Client: The target is a protein from Photorhabdus luminescens subsp. laumondii TTO1, genome segment 1/17: MIYVKNLSTEPVKVSVNKCGEEGREEYLALDCEDVKVWDLSDTHGFILSVIQKGIEKSYSASHNSFIIIFDDYVQDSGTNISHQEK

The starting nanobody is: EVQLVESGGGLVQAGGSLRLFCAASGFTFSDYYMAWLRQAPGKRREWVATINTGGSTIYADSVKDRFTISRDNAKNTVSLQMNSLKPEDTAIYFCARLKRDPRNRHAYEIDYWGQGTQVTVSS

Structure prediction before any mutation:
């Protein structure tokens, strides 16, 4: 399961997709301090797409990621992670 | 009325164990994912563990291999067995219910949580 919490000061939208798959899961809204959990049966890597302040950024995630979204950075299990290039 | 009532908290020495219980009422317990969260003094609430309707579990890295979430659908209870307790495990522990997001079959969010039970781990 992938945990995502929005600790930024604005609502965000989040989509979780399997690495290497075509198609795109619908974005779900997270208001401030909201938590969502994705229960995915696959143990492959995932792509976490975040729309924040109108800007889309994508991050690598695993089936057990603990994502916290801040205003200026994103953490997985307490470690800052970098977004992927286009 | 949905109710989640936590119990089993207390004071324990580091290295010790506690078992927390959550009594659920007012809904069809077996249809919902359940979770434990915790909030340490001066810190944000953090997720600890989740158990799905089929009994599959996932844990925060900080508690993995030390904590075990379980459920008893016949008794409408969720439990958290906490072993090898550390002072950083000191927090209020909350039982929570998750509902499926209507827009995504894989996504879940917390829609209800209890009042919490205090766990204090002394060194």
């Amino acid at each position: 399961m992938i945990y995502v919490k929005n600790l930024s000061t604005e609502p965000v939208k989040v989509s979780v997709n399997k690495c290497g798959e075509e198609g795109r899961e619908e974005y779900l809204a997270l208001d401030c301090e909201d938590v969502k959990v994705w229960d995915l049966s696959d143990t492959h890597g995932f792509i976490l797409s975040v729309i924040q302040k109108g800007i889309e950024k994508s991050y690598s995630a695993s089936h057990n990621s603990f994502i916290i979204i801040f205003d200026d950075y994103v953490q997985d299990s307490g470690t800052n992670i970098s977004h992927q290039e286009k | 009325e949905v109710q989640l009532v936590e119990s089993g908290g207390g004071l324990v020495q580091a290295g010790g164990s506690l078992r927390l219980f959550c009594a659920a009422s007012g809904f069809t317990f077996s249809d919902y994912y359940m979770a434990w969260l915790r909030q340490a003094p001066g810190k944000r609430r953090e997720w600890v563990a989740t158990i799905n309707t089929g009994g599959s579990t996932i844990y925060a890295d900080s508690v993995k291999d030390r904590f075990t979430i379980s459920r008893d659908n016949a008794k409408n209870t969720v439990s958290l067995q906490m072993n090898s307790l550390k002072p950083e495990d000191t927090a209020i522990y909350f039982c929570a219910r998750l509902k499926r997001d209507p827009r995504n079959r894989h996504a879940y969010e917390i829609d209800y949580w209890g009042q919490g039970t205090q766990v204090t781990v002394s060194s």

Consultant: All structures and binding outcomes here are computed, not measured.

Client: Numbering sequentially along each chain, would Tyr33 to Trp in CDR1 make the binder better?

Consultant: Probably not; it looks worse. Tyr33 lies against target Asp39 and hydrogen-bonds to it. With tryptophan, no reliable binding arrangement emerges, perhaps because the larger ring does not fit.

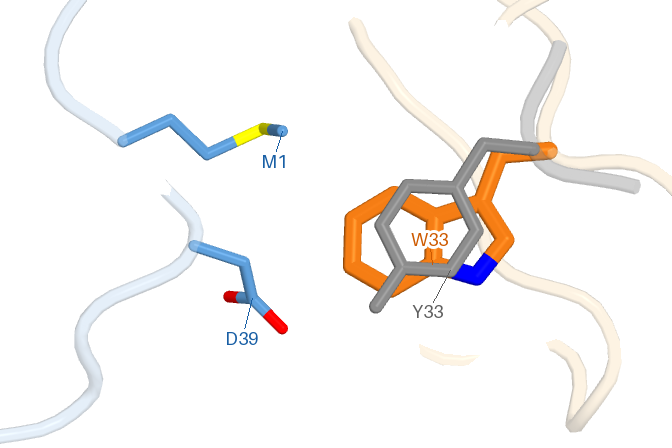
Tyr33 to Trp near target Met1 and Asp39, with the old side chain gray, the new one orange and target residues blue. Only one of the repeated predictions is pictured each time, with dashes for its possible hydrogen bonds; the text follows the consensus of the predictions, so the two can differ.

Client: Would Tyr59 to Ser in CDR2 hurt the binder's grip?

Consultant: No, predicted binding holds about steady. Either side chain only grazes target Phe66, so the ring probably contributes little. Binder Tyr33 picks up contact with target Met1, but the starting design remains the incumbent.

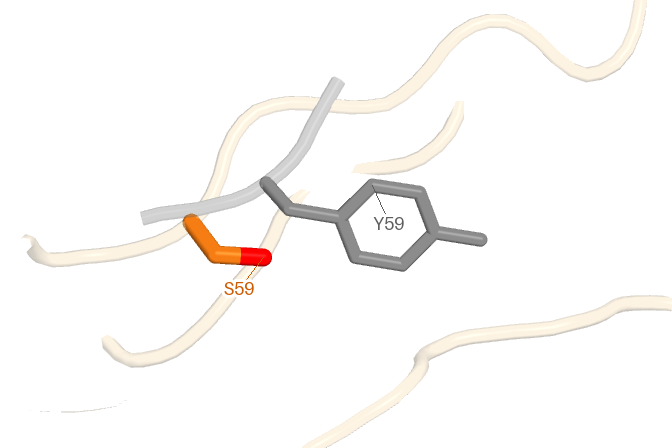
Tyr59 to Ser, with no target residue close enough to draw.

Client: How do you rate Asp101 to Lys in CDR3?

Consultant: Very harmful, most likely. Asp101 rests on target Leu28 and forms a salt bridge with target Lys36. The new design cannot be placed with confidence; a long, positive side chain may crowd this spot and repel Lys36.

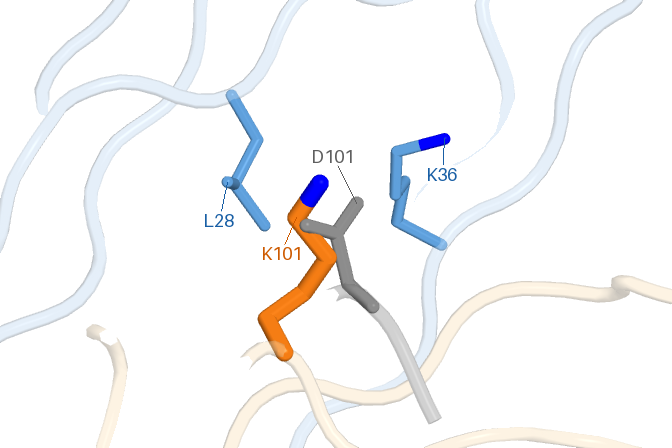
Asp101 to Lys beside target Leu28 and Lys36.

Client: Does the design with Ser56 to Val in CDR2 lose affinity?

Consultant: No, predicted affinity is roughly preserved. Both residues merely brush target Met1. Binder Ala60 and Arg103 lose their packing against target Phe66 and Glu26, respectively, at no evident cost. The incumbent stays.

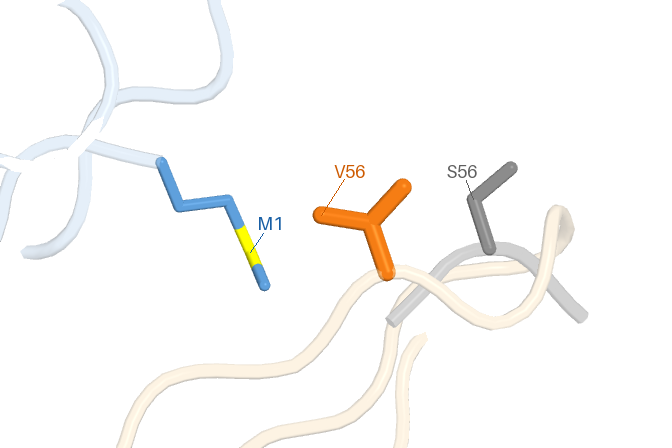
Ser56 to Val near target Met1.

Client: Does Asn52 to Asp in CDR2 improve or worsen binding?

Consultant: It worsens predicted binding. Asn52 sits at the edge of contact with target Asp39, and the new design has no dependable pose. Aspartate is about the same size, so repulsion between neighboring negative charges is a plausible cause.

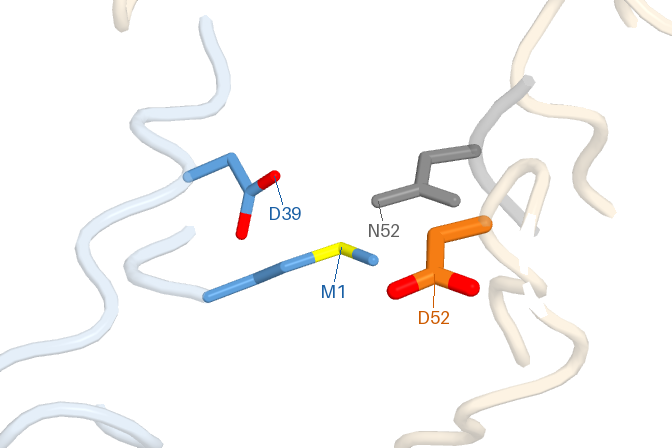
Asn52 to Asp near target Met1 and Asp39.

Client: Would Tyr108 to Leu in CDR3 make the binder better?

Consultant: Probably not; it looks worse. Tyr108 makes a backbone-to-backbone hydrogen bond with target Val37 and leans on target Asp39. Leucine could make the same backbone bond, yet the complex becomes uncertain, suggesting that the tyrosine side chain helps hold this stretch in place.

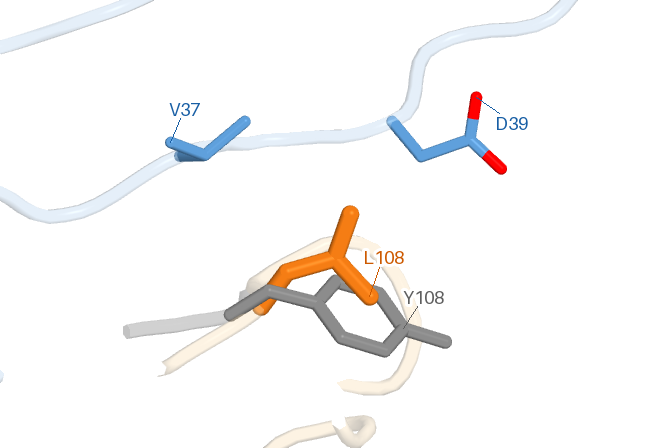
Tyr108 to Leu beside target Val37 and Asp39.

Client: Would Asp101 to Pro hurt the binder's grip?

Consultant: Yes, it is expected to weaken binding greatly, with no convincing pose left. Proline cannot pair with target Lys36 as aspartate does. It also constrains the backbone and lacks an amide hydrogen, which may distort CDR3 where it meets target Leu28.

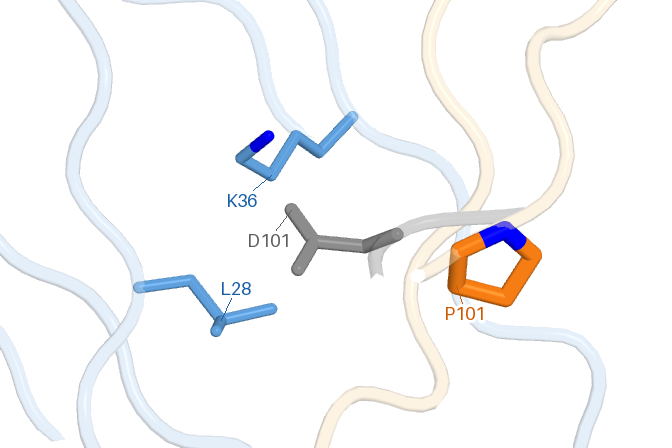
Asp101 to Pro, laid onto the earlier design's pose, with target Leu28 and Lys36.

Client: Rate Asp101 to Pro together with Glu109 to Leu, both in CDR3.

Consultant: Very harmful, most likely. Both acids form salt bridges with target Lys36, and the design lacking them has no reliable placement. Proline alone is already very damaging, so this says little about Glu109 itself.

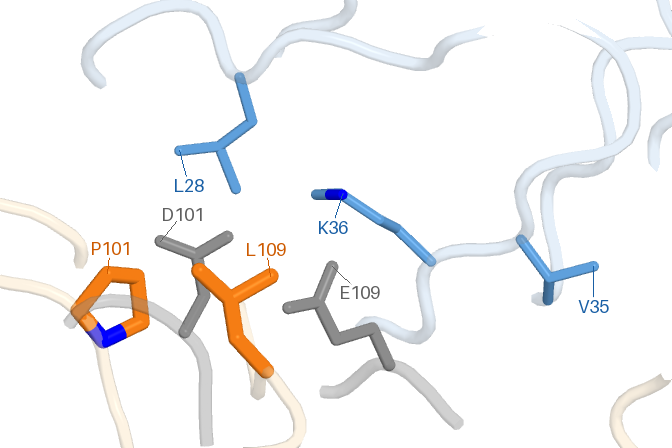
Asp101 to Pro and Glu109 to Leu, with target Leu28, Val35 and Lys36.

Client: Does the binder lose affinity with Tyr33 to Asn plus Arg103 to Asn?

Consultant: Yes, predicted affinity falls. Tyr33 contacts target Asp39, while Arg103 in CDR3 lies along target Glu26 and Leu28, forming a salt bridge with the former. Short asparagines may not reach these partners, but the new pose is uncertain and neither mutation can be singled out.

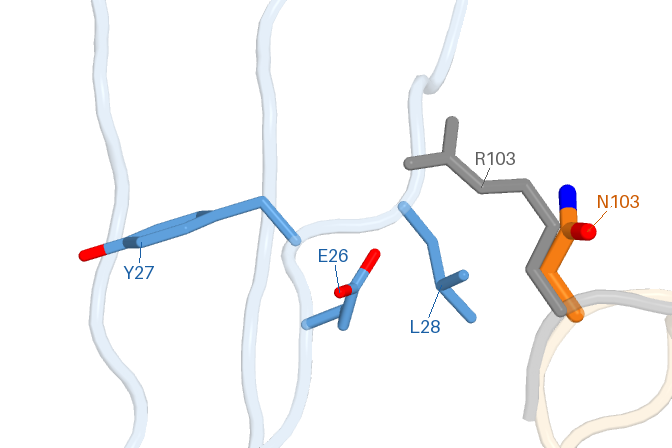
Arg103 to Asn near target Glu26, Tyr27 and Leu28.

Client: Can you tell me whether Tyr32 to Lys in CDR1, with Ala107 to Val in CDR3, improves or worsens binding?

Consultant: It improves predicted binding, and both mutations pass into the new incumbent. Alanine touches only target Trp38, whereas valine also reaches target Leu28 and Lys36. Binder Arg103 loses its packing against target Glu26. Position 32 makes no lasting contact before or after, so valine's added nonpolar packing is the likelier explanation, though the pair does not isolate it.

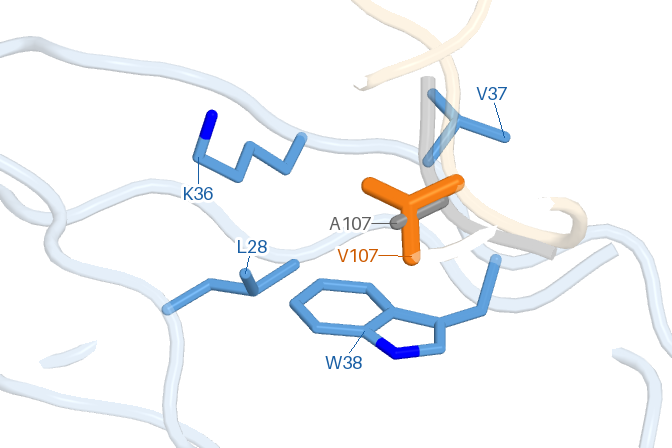
Ala107 to Val among target Leu28, Lys36, Val37 and Trp38.

Client: Would Ile58 to Arg in CDR2, with Val107 to Trp, make the binder better?

Consultant: Probably not; it looks far worse. Ile58 sits against target Met1 and Asn64, and Val107 against target Leu28, Lys36 and Trp38. No trustworthy pose remains. Charge at the first site, bulk at the second, or both could be responsible.

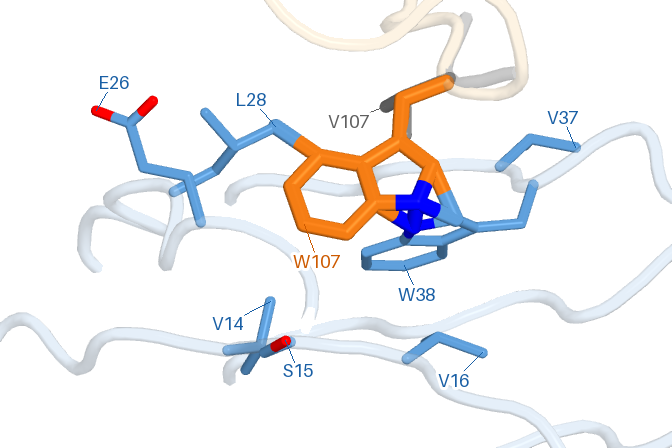
Val107 to Trp among target Val14, Ser15, Val16, Glu26, Leu28, Val37 and Trp38.

Client: Would Asn52 to Tyr hurt the binder's grip?

Consultant: Yes, modelled binding weakens sharply. In this incumbent, Asn52 touches target Met1 and hydrogen-bonds to target Asp39; with tyrosine, the binder's placement is unclear. Since aspartate also fares poorly, the site seems to prefer a compact, neutral hydrogen-bond donor.

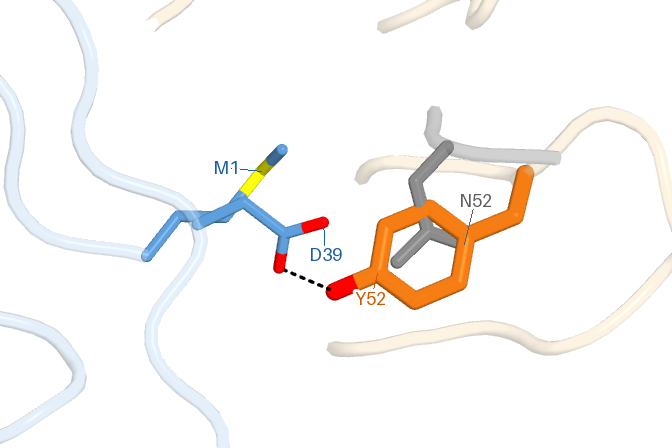
Asn52 to Tyr near target Met1 and Asp39.

Client: Rate Asp101 to Asn as a modification to the binder.

Consultant: Beneficial, most likely, and it joins the incumbent. Asparagine keeps the contact with target Leu28 but gives up the salt bridge to target Lys36. Binder framework residue Trp47 shifts from target Phe66 to Val35, while binder Ile58 gains contact with Phe66.

These contacts do not clearly explain the gain. They do suggest that the charge is dispensable here, and that lysine and proline suffer for other reasons, such as shape or repulsion.

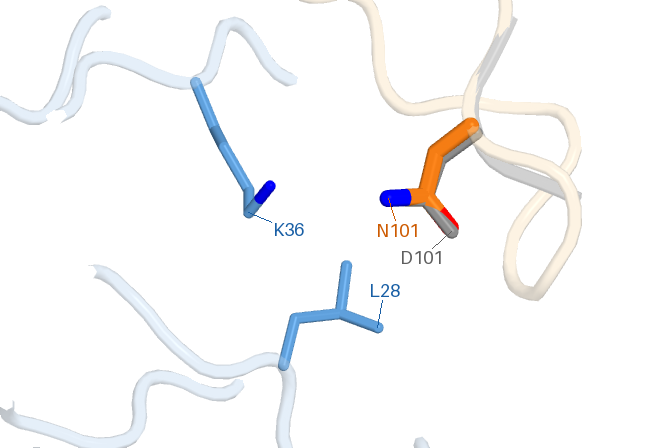
Asp101 to Asn beside target Leu28 and Lys36.

Client: Does the design with Leu98 to Ile and Arg103 to Lys, both in CDR3, lose affinity?

Consultant: Yes, a large loss is predicted. Leu98 only skims target Val37, while Arg103 pairs with target Glu26 and rests on target Leu28. Both mutations preserve chemical class, yet no credible pose survives. Arginine's broad guanidinium group may matter, or isoleucine's branching may disturb the loop; the effects cannot be separated.

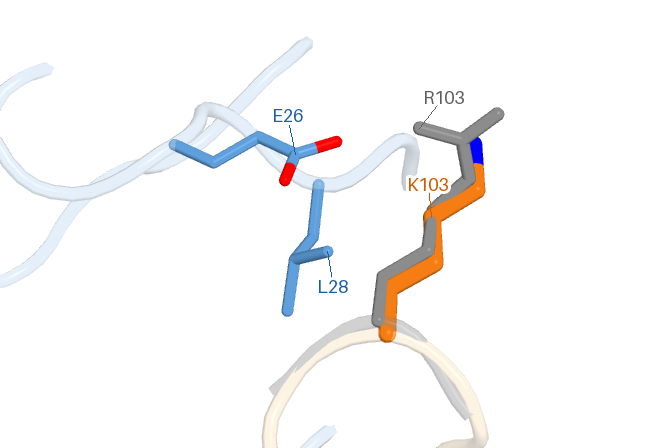
Arg103 to Lys beside target Glu26 and Leu28.

Client: Do Tyr33 to Arg and Tyr59 to Arg together improve or worsen the binder?

Consultant: They greatly worsen predicted binding. Arg33 forms a salt bridge with target Asp39 but loses tyrosine's contact with target Met1, and Arg59 loses the faint touch on target Phe66. Binder Glu109 gains packing against target Lys36. In the framework, however, Arg44 loses its salt bridge and packing with target Glu33, and Trp47 leaves target Val35. Those losses may outweigh the new charge pair, with either mutation possibly to blame.

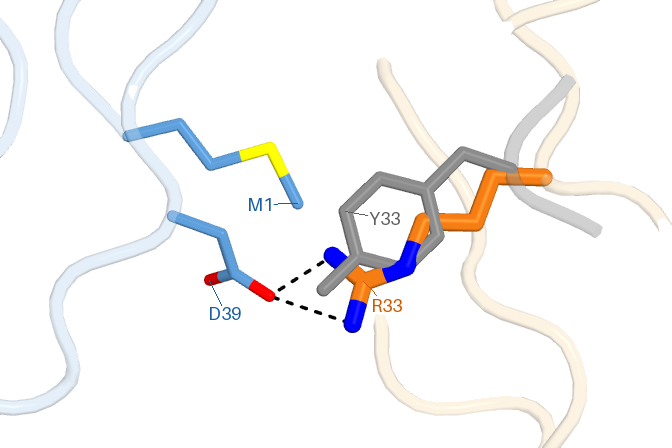
Tyr33 to Arg near target Met1 and Asp39.

Client: Would Ser56 to Val make the current incumbent better?

Consultant: Probably not; it looks unchanged, and serine stays. As before, either residue scarcely reaches target Met1, so a more hydrophobic side chain seems to have little to gain.

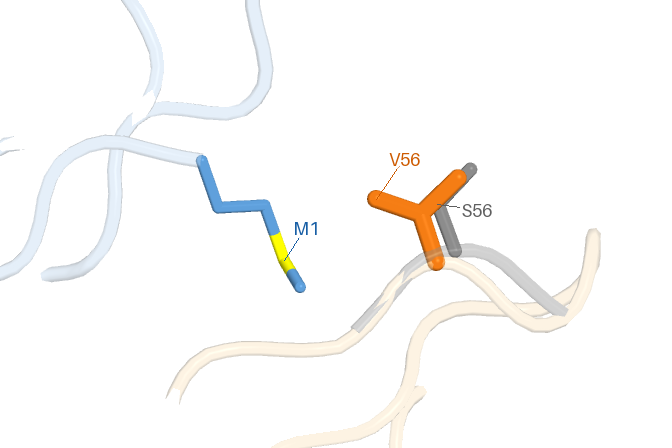
Ser56 to Val beside target Met1.

Client: Would Tyr33 to Asp with Ile58 to Leu hurt the binder's grip?

Consultant: Yes, expected binding is far weaker. Tyr33 contacts target Met1 and Asp39, and Ile58 lies against target Met1 and Phe66. The new design has no dependable pose. Aspartate may repel Asp39 and leucine may fit the nonpolar patch less well, but their shares are unknown.

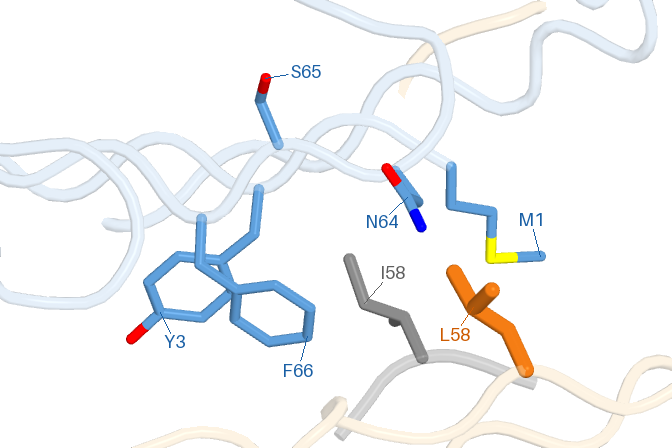
Ile58 to Leu among target Met1, Tyr3, Asn64, Ser65 and Phe66.

Client: How do you rate Tyr33 to Leu in the binder?

Consultant: Beneficial, most likely, and it is carried forward. Leucine still lies against target Asp39, although the hydrogen bond and the contact with target Met1 go. Binder Asn52 and Leu98 gain packing against target Asp39 and Val37, respectively, and binder Asn104 hydrogen-bonds to target Glu25. A medium-sized nonpolar residue may let the surrounding loops settle closer, consistent with the poorer designs carrying tryptophan or a polar or charged replacement here.

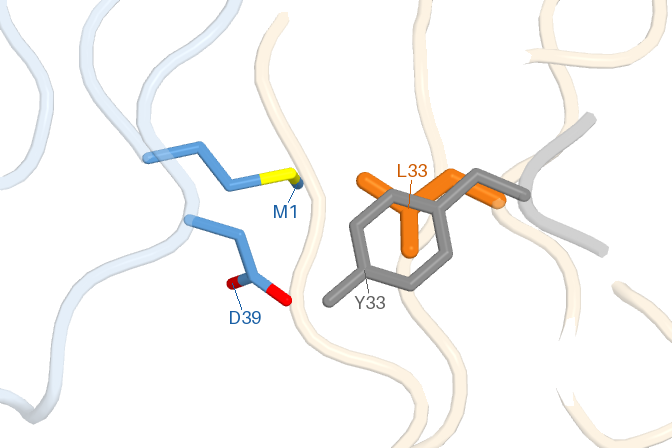
Tyr33 to Leu near target Met1 and Asp39.

Client: Which design is best overall?

Consultant: The one combining Tyr32 to Lys, Tyr33 to Leu, Asp101 to Asn and Ala107 to Val. Its interface is confidently modelled, and its predicted binding is far better than the starting design's: EVQLVESGGGLVQAGGSLRLFCAASGFTFSDKLMAWLRQAPGKRREWVATINTGGSTIYADSVKDRFTISRDNAKNTVSLQMNSLKPEDTAIYFCARLKRNPRNRHVYEIDYWGQGTQVTVSS

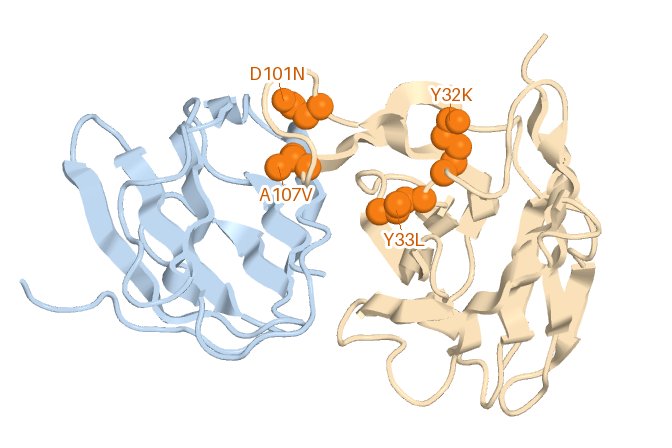
The final complex, with the target pale blue, the binder pale orange and side chains that differ from the start as orange spheres.

Client: What does this target want from a binder?

Consultant: The predictions favor a CDR3 whose His106 and Tyr108 pair through their backbones with target Asp39 and Val37, with tyrosine preferred over leucine at 108. Between them, a small branched residue at 107 appears to suit target Leu28, Lys36 and Trp38. Binder Arg44, Arg103 and Glu109 complement the charges of target Glu33, Glu26 and Lys36, though none is tested alone. Binder Trp47 covers target Tyr3, Val35 and Val37, while binder Ile58 covers target Met1, Asn64 and Phe66.

Near target Asp39, the predictions favor leucine at binder position 33 and neutral asparagine at 52. Asparagine also does best at 101, while 56 and 59 tolerate valine and serine, respectively. They argue against extra bulk at 33 or 52, an acid at 52, and lysine or proline at 101. Less certainly, because the evidence comes from paired mutations, they discourage charge at 33, tryptophan at 107, and replacing Ile58 or Arg103.